Shaping a minibinder for the surface of GlcG

The surface that this binder covers on GlcG, a protein from an unclassified Nocardioides, is the edge of a β-sheet with a helix on either side. One helix presents aromatic and charged side chains, and the other is rich in alanine and valine. The 90-residue minibinder pairs its first strand with the sheet edge and lays side chains against both helices.

Target sequence: MLDSGGHLIVAERSDASPIGRFEIARGKAYGALALGMNSRAIMERSEVQPQFVASATAALDGRVIPVPGGVLLDDRNGRLVGAVGVSGDTSDNDESVAMEAIAAVGFIPRGAGT

Starting binder sequence: MSREERFAEVFEEARRLPDEEDYSVYVVRLRRLPDADETPEERERIIRELLEELLIASGREVDYVEAIDDDEDRVEGVLVSKPPASEAAQ

Predicted starting complex, target first:
């Protein structure tokens, strides 16, 4: 029921297709990397600064998913290398899988140990 | 097959998955670093390794996997998973 002035178009596209999970996983990775913060941190930010998160999401063409499951990864020198996005389980499990996989390859998942 | 064709093929296969199937989607998105040692082949290897470790960490099996082409200054890989065959057989 959220829209941006073109209300009817979104309602006509409501199906529960597997595309949703792909777009969610991609948005978690994209949004986290673009904002420089895990999708969990974006969720927490939205609880205290909802206007900022809404504005940032609009600026990024809606490619922000503010729930756990998007995890940034650094190399051994602390340089941001990328992000992993996971969708399909609970948000907490999605995040745990991402952090575990990142560490297993030898990168440093952001937010680990918190 | 070109990288763009492989990416489109994986994306279309993900669209065809039945709504009721138990699957997860993993996306890996890497930045293009200004490191002189970084090559497209190295980025693809990293993406593949991360996708494999995501399967291991989740305890799921691959349905299909794809390495994604460079677009702009970032690279993505996508994988769709399903429950392990032993779990599904019970």
């Amino acid at each position: 029921m959220l829209d941006s002035g073109g209300h009817l178009i979104v309602a006509e596209r409501s199906d529960a297709s597997p595309i949703g999970r792909f777009e969610i996983a991609r948005g978690k990775a994209y949004g986290a990397l673009a904002l420089g913060m895990n999708s969990r941190a974006i969720m927490e930010r939205s609880e205290v600064q909802p206007q900022f998160v809404a504005s940032a999401t609009a600026a990024l063409d809606g490619r922000v998913i503010p729930v756990p499951g998007g995890v940034l990864l650094d190399d051994r020198n602390g340089r941001l290398v990328g992000a992993v996005g996971v969708s399909g389980d609970t948000s907490d499990n999605d995040e745990s899988v991402a952090m575990e996989a990142i560490a297993a390859v030898g990168f440093i998942p952001r937010g680990a140990g918190t | 097959m070109s990288r763009e064709e492989r990416f489109a093929e994986v994306f279309e296969e993900a669209r065809r998955l039945p709504d009721e199937e138990d699957y997860s989607v993993y996306v890996v998105r890497l930045r293009r670093l200004p490191d002189a040692d970084e090559t497209p082949e190295e980025r693809e290897r990293i993406i593949r390794e991360l996708l494999e470790e995501l399967l291991i960490a989740s305890g799921r099996e691959v349905d299909y996997v794809e390495a994604i082409d460079d677009d702009e200054d970032r690279v993505e890989g996508v994988l769709v998973s399903k429950p392990p065959a032993s779990e599904a057989a019970q």

All structures and binding outcomes here are computed predictions, and none has been measured. Each trial makes several substitutions in the best design so far, called the parent, so explanations that single out a residue are inferences.

Is the Y26→E/D35→S/A57→L/V78→M variant predicted to bind more tightly than the starting design? No, less tightly, so the parent stays. In the binder's second helix, L57 reaches target A101 but leaves V97, as does neighboring binder S58. Leucine may be too bulky where these helices meet. Binder E26 and M78 keep their positions' contacts with target V86 and F22, although a charged glutamate is a less natural partner for valine.

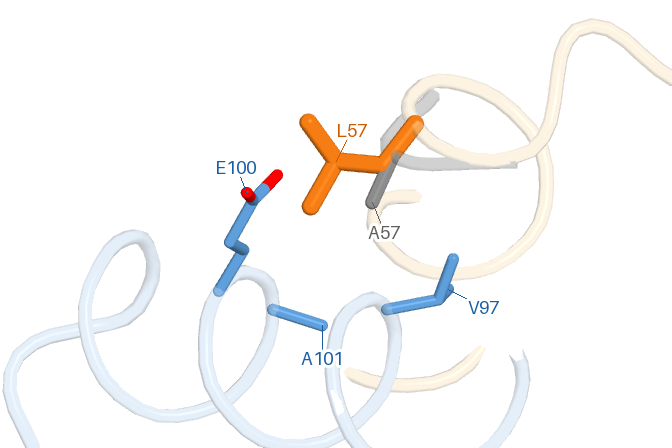
A57→L near target V97, E100 and A101, with the old side chain gray, the new one orange and target residues blue. The close-ups each come from a single predicted structure, whose polar contacts are dashed; the discussion ignores those that don't recur across predictions.

Does P18→A/V25→I/V27→A/I46→L damage the modelled interface? Yes, binding is predicted to suffer, and the set is dropped. On the binder's first strand, A27 loses the contact valine made with target F22, while I25 keeps its partners. The binder shifts and its A18 gains a backbone hydrogen bond to target R21, which may not make up for the thinner packing.

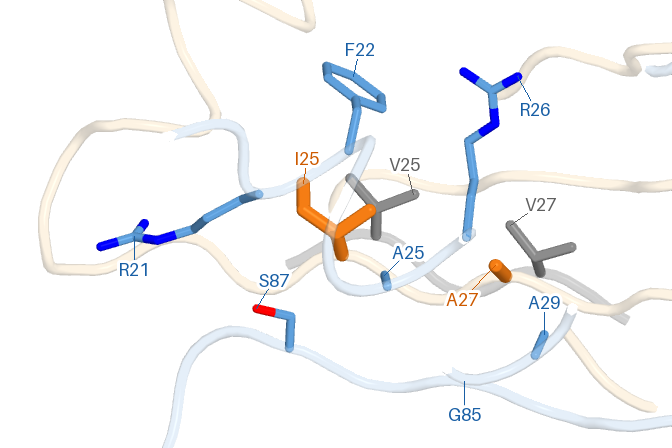
V25→I/V27→A beside target R21, F22, A25 and R26.

Is R15→I/Y23→H/R31→W/E76→F a gain-of-affinity change? No, it reduces predicted affinity and is set aside. E76, on the binder's third strand, forms a salt bridge with target R26, which phenylalanine cannot replace. In a binder loop, H23 also gives up tyrosine's packing and hydrogen bond with target P18. Either loss could contribute.

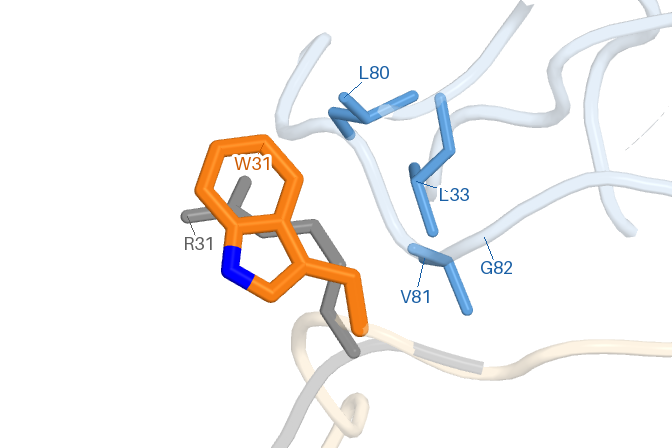
R31→W beside target L33, L80 and V81.

True or false: D19→R/Y23→A/V27→N would cost the binder some binding. False; predicted binding is retained, and the parent stays. Binder A23 loses contact with target P18, and binder N27 with target F22, but their backbone hydrogen bonds to target R21 and G85 survive a shift in position. The original side chains appear dispensable in this combination.

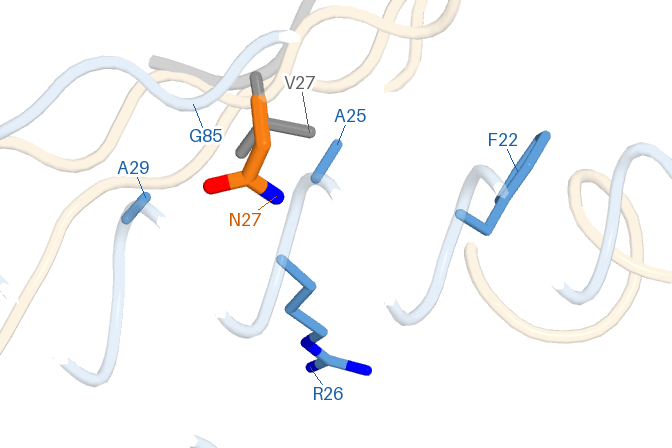
V27→N beside target F22, A25, R26 and G85.

Does D19→G/P40→E/D69→E/R74→L make binding tighter or looser? Neither; the variant is predicted to bind about as well and is not adopted. Binder positions 40 and 69 have no lasting contact with the target, and 19 and 74 only graze it in the parent, which probably explains the tolerance.

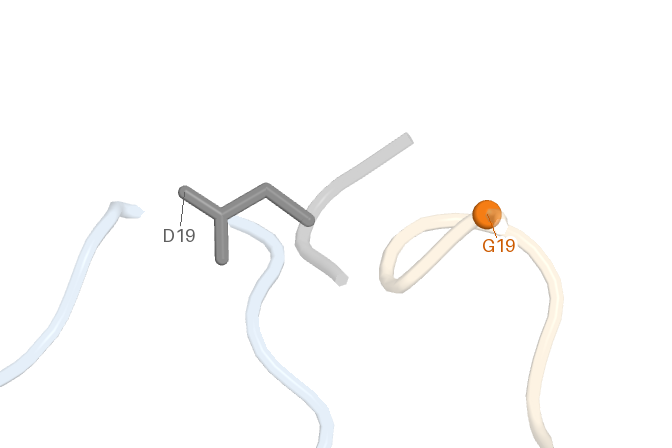
D19→G, with the parent overlaid on the variant's pose and no target residue near enough to draw.

Does the R15→F/R29→L/L33→Q/R74→L variant bind more tightly than the parent? No, it is modelled as binding about as tightly, so the parent remains. On the binder's first strand, L29 removes a positive charge near target R26 and trades contact with target L33 for A29. Binder L74 meets target Y30. Binder Q33 gains a hydrogen bond to target L80 as binder R31 loses one, so gains and losses may cancel.

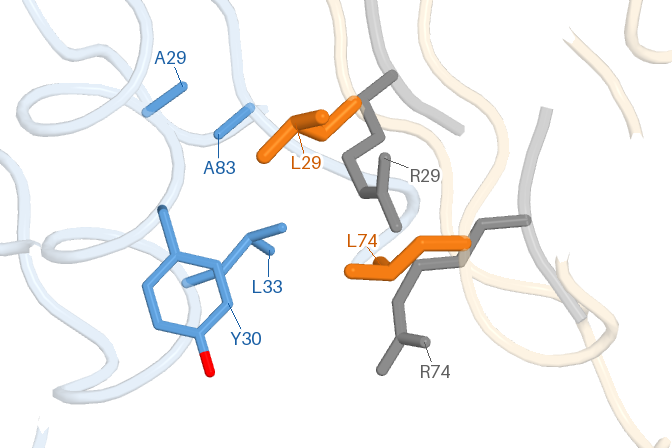
R29→L/R74→L beside target A29, Y30 and L33.

Would R15→N/D19→E/V27→I/L50→I harm the interface? No, binding is expected to hold, though the set is not kept. The larger I27 on the binder's strand adds target A29 to its partners, while I50 in the second helix keeps target V105 but loses I102. Extra packing on one target helix may offset less on the other.

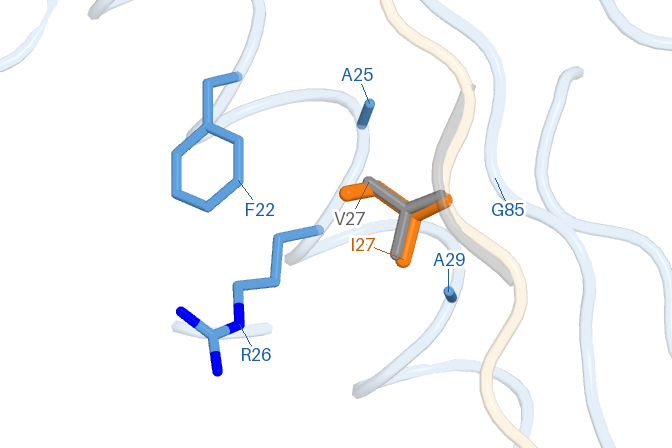
V27→I beside target F22, A25, R26 and A29.

Does Y23→A/V27→N/R29→M/I46→Q bring a gain in affinity? Yes, predicted affinity improves, and this becomes the parent. Binder M29 removes the like charge near target R26 and lies against target A29, Y30 and L33. Its flexible, nonpolar chain seems suited to that patch, keeping the L33 contact that leucine lost. Binder Q46 still meets target F107. The first two substitutions appeared earlier in a neutral set, which points toward M29 or Q46 without isolating either.

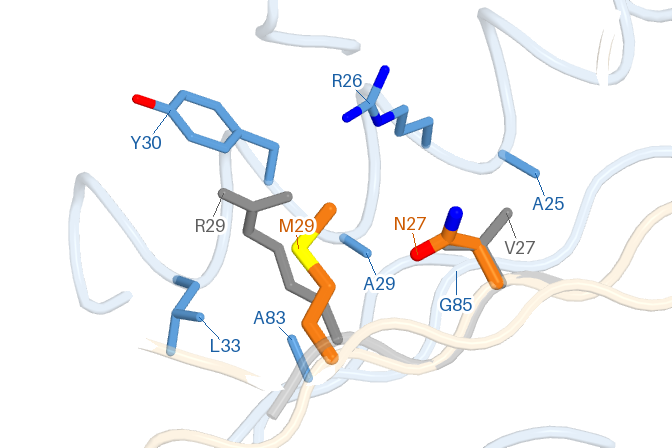
R29→M/V27→N beside target A25, R26, A29, Y30 and L33.

True or false: A36→W/L54→Y/R74→W would weaken binding. True; some predicted binding is lost, and the set is dropped. In the binder's second helix, L54 nestles among target V84, V97 and A101. Tyrosine keeps only V97 of these and reaches V86 as the binder shifts, suggesting that its ring fits poorly. Both tryptophans find contacts, evidently without compensating.

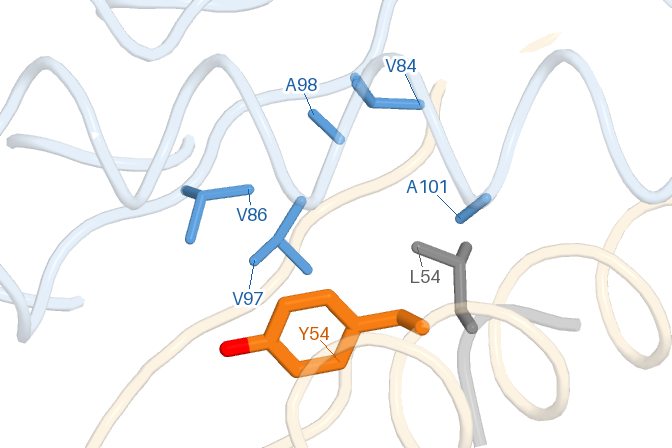
L54→Y among target V84, V86, V97 and A101.

Does the P18→G/D22→G/Y26→A/L30→I variant bind more tightly or more loosely than the parent? More tightly, by prediction, and it is carried forward. G18, in the binder's first helix, gains a backbone hydrogen bond to target R21. In that same helix, F11 now reaches target R26, and R15 reaches target F22 and E23. Binder A26 and I30 make lighter contact than their predecessors, so the benefit may come from glycines letting the helix settle against the target.

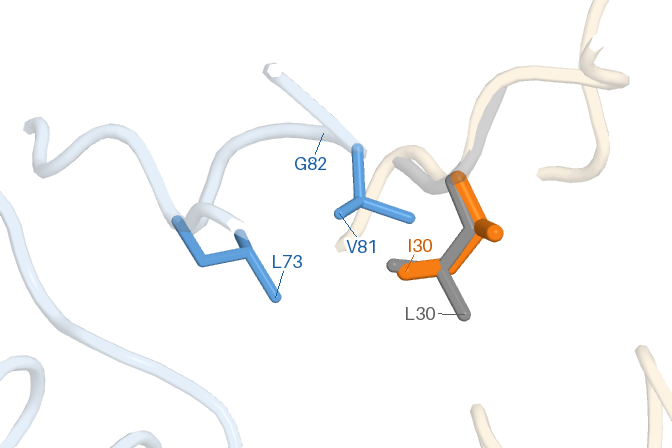
L30→I near target L73, V81 and G82.

Does the D19→I/E53→I/R74→K variant bind more tightly than this new parent? No, it is predicted to bind far less tightly and is discarded. In the parent, binder D19 hydrogen-bonds to the backbone of target G20, and binder E53 lies along target A101, A104 and V105. Branched isoleucine could disturb either site, but the variant cannot be placed reliably, so the cause is unresolved.

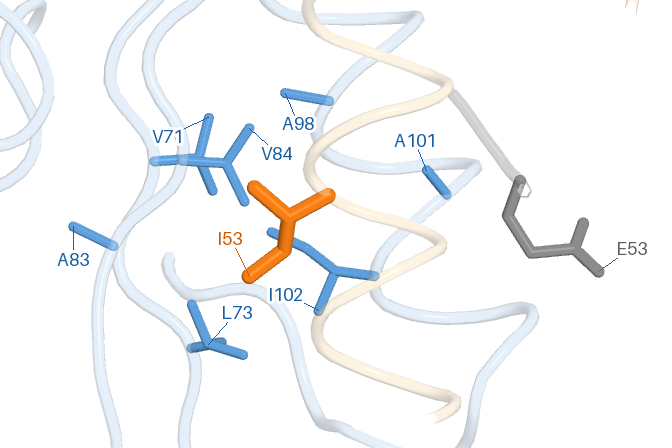
E53→I overlaid on the parent's pose, near target V84, A98, A101 and I102.

Does A14→L/R31→Y/L33→V damage the interface? Yes, predicted binding suffers greatly, and the parent stays. A14 in the binder's first helix rests against target F22, where leucine may lack room. Binder R31 hydrogen-bonds to the backbone of target L80, a bond tyrosine may not reproduce. No dependable structure of the bound variant emerges to check either idea.

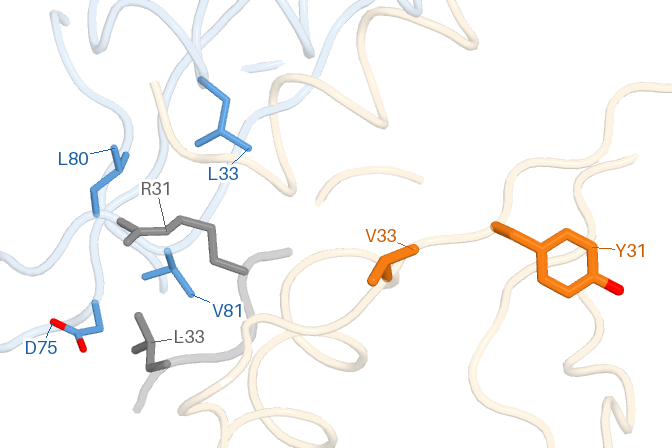
R31→Y/L33→V overlaid on the parent's pose, near target L33, D75, L80 and V81.

Is S24→A/A26→L/E49→P/S58→N an affinity-raising change? No, predicted affinity falls sharply, and the set is rejected. Alanine lacks the hydroxyl with which binder S24 bonds to the backbone of target S87, and proline could distort the binder's second helix. These remain chemical guesses, because the variant's placement is uncertain.

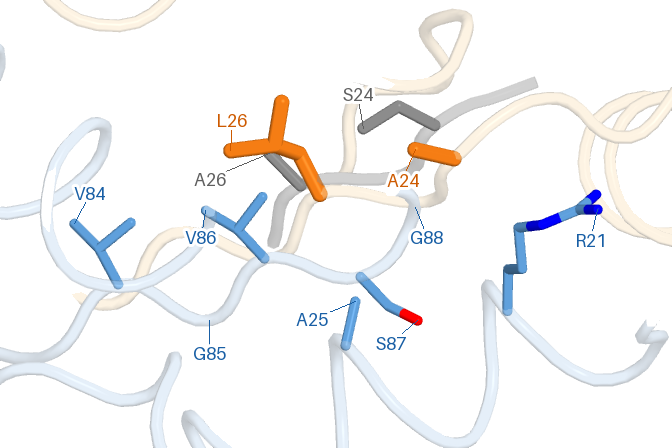
A26→L/S24→A overlaid on the parent's pose, near target G85, V86 and S87.

True or false: D19→S/A26→T/E53→K/E76→Q would sacrifice some binding. True, according to the prediction, so the parent is kept. Binder Q76 loses the salt bridge with target R26, echoing the earlier phenylalanine and suggesting that the negative charge matters. Binder S19 also loses the hydrogen bond to target G20, and binder K53 no longer contacts target A101.

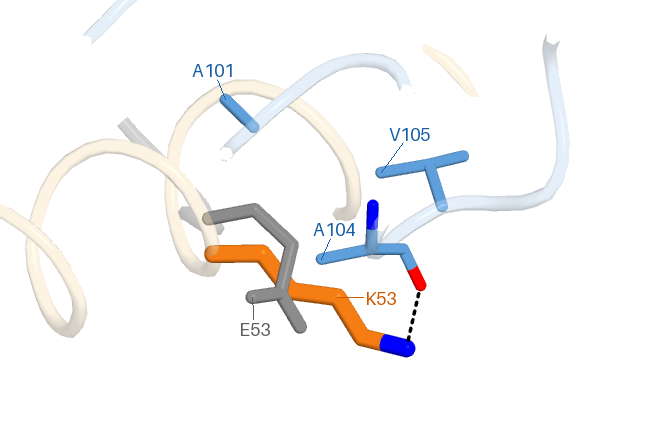
E53→K beside target A101, A104 and V105.

Would A23→G/V25→I/N27→D/E53→F tighten or loosen binding? It loosens predicted binding greatly and is dropped. In the parent, binder positions 23, 25 and 27 make backbone hydrogen bonds to target R21, S87 and G85. Changing them together might unsettle the strand pairing, or binder F53 might crowd the target helix. The modelled complex is too uncertain to say.

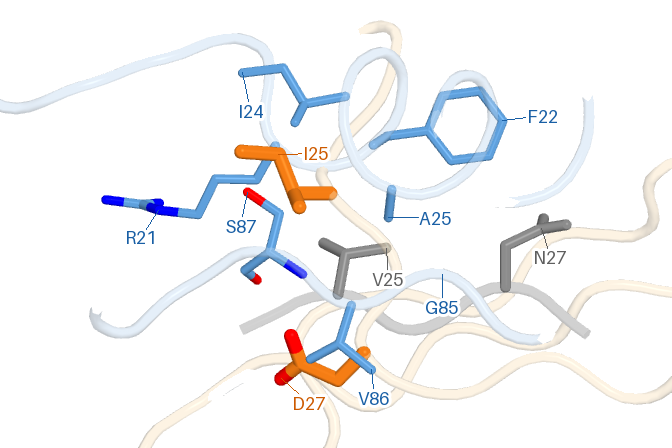
N27→D/V25→I overlaid on the parent's pose, near target R21, F22, A25 and G85.

Does the D19→R/I47→V/E53→A variant bind more tightly than the parent? Yes, it is predicted to, and it becomes the parent. Binder A53 keeps only target A101 of glutamate's partners, and binder Q46 regains a contact with target F107. A small, helix-favoring residue may suit this spot. However, binder R19 gives up the bond to target G20 and only brushes that loop, and binder V47 makes no steady contact, so the contacts do not clearly explain the gain.

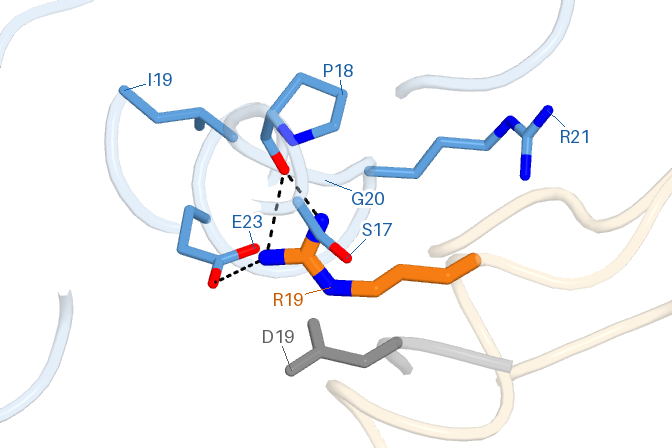
D19→R near target S17, P18, G20, R21 and E23.

Is the interface harmed by S24→E/A26→L/V28→Y/L33→Q? Yes, predicted binding suffers badly, and the set is discarded. Binder E24 loses serine's hydrogen bond to target S87. Binder Y28 now pairs with target G85, the partner of binder N27 in the parent, and binder L26 moves onto target R21 and F22. The strand appears to slip by one residue, perhaps to accommodate the larger side chains.

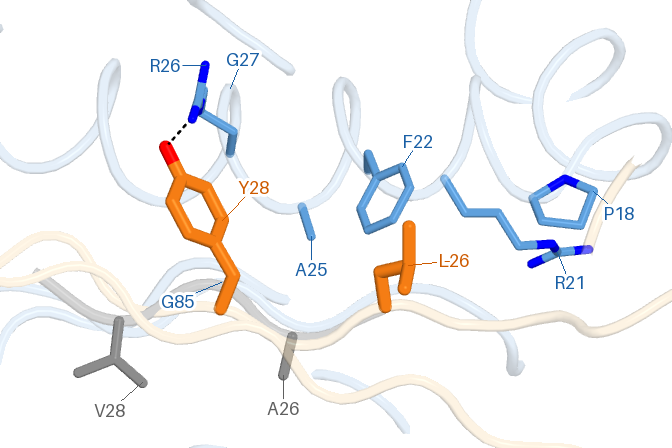
V28→Y/A26→L beside target R21, F22, R26 and G85.

Does F11→L/E20→L/D35→F/L50→V raise affinity? No, computed affinity drops steeply, and the parent stands. Binder L11 loses the ring's contacts with target F22 and R26, and binder V50 no longer reaches target I102 or V105. In the binder's loops, L20 loses a backbone hydrogen bond to target R21, and F35 loses a salt bridge with target R79. The binder shifts, plausibly because its hold on both helices loosens at once.

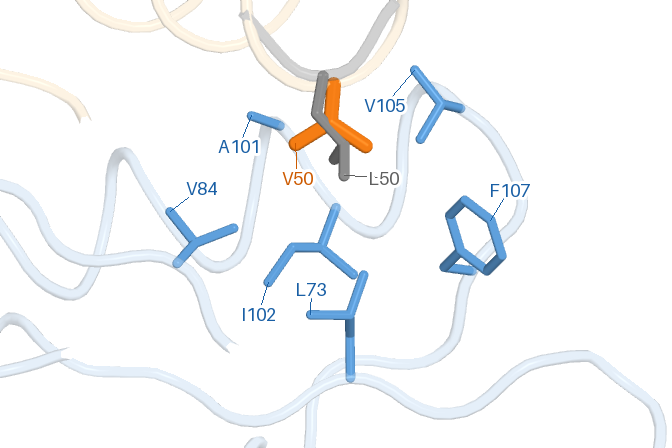
L50→V near target I102, V105 and F107.

The best design overall combines Y23→A/V27→N/R29→M/I46→Q, P18→G/D22→G/Y26→A/L30→I and D19→R/I47→V/E53→A. It is predicted to bind far better than the starting design, and its interface is modelled with confidence.

Final binder sequence: MSREERFAEVFEEARRLGREEGASVANVMIRRLPDADETPEERERQVRELLEALLIASGREVDYVEAIDDDEDRVEGVLVSKPPASEAAQ

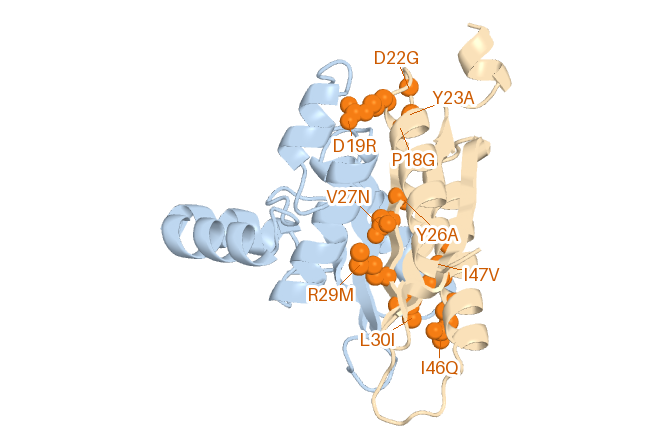
The final complex, with the target pale blue, the binder pale orange and side chains that differ from the start as orange spheres.

The predictions favor a binder strand held in register, with positions 25, 27, 29 and 31 pairing through their backbones with target S87, G85, A83 and V81. Along it they favor serine at 24 for its hydrogen bond, valine at 25, small residues at 26 and 28, and uncharged methionine at 29 against target A29, Y30 and L33. Position 27 accepts valine, isoleucine or asparagine. Before the strand, glycines at 18 and 22 accompany backbone bonding to target R21.

On one flank, the favored design surrounds target F22 with binder F11, A14, V25 and V78. On the other, binder L50 and L54 cover the nonpolar patch around target V84, V97, I102 and V105, with alanines at binder 53 and 57. Opposite charges complete the fit: binder E76 with target R26, binder R15 with target E23, and binder D35 with target R79.

Although no substitution is tested alone, the predictions argue against adding bulk at binder 14, 28, 54 or 57, placing large hydrophobic residues at 53, shortening F11 or L50, neutralizing E76, or putting proline within the second helix.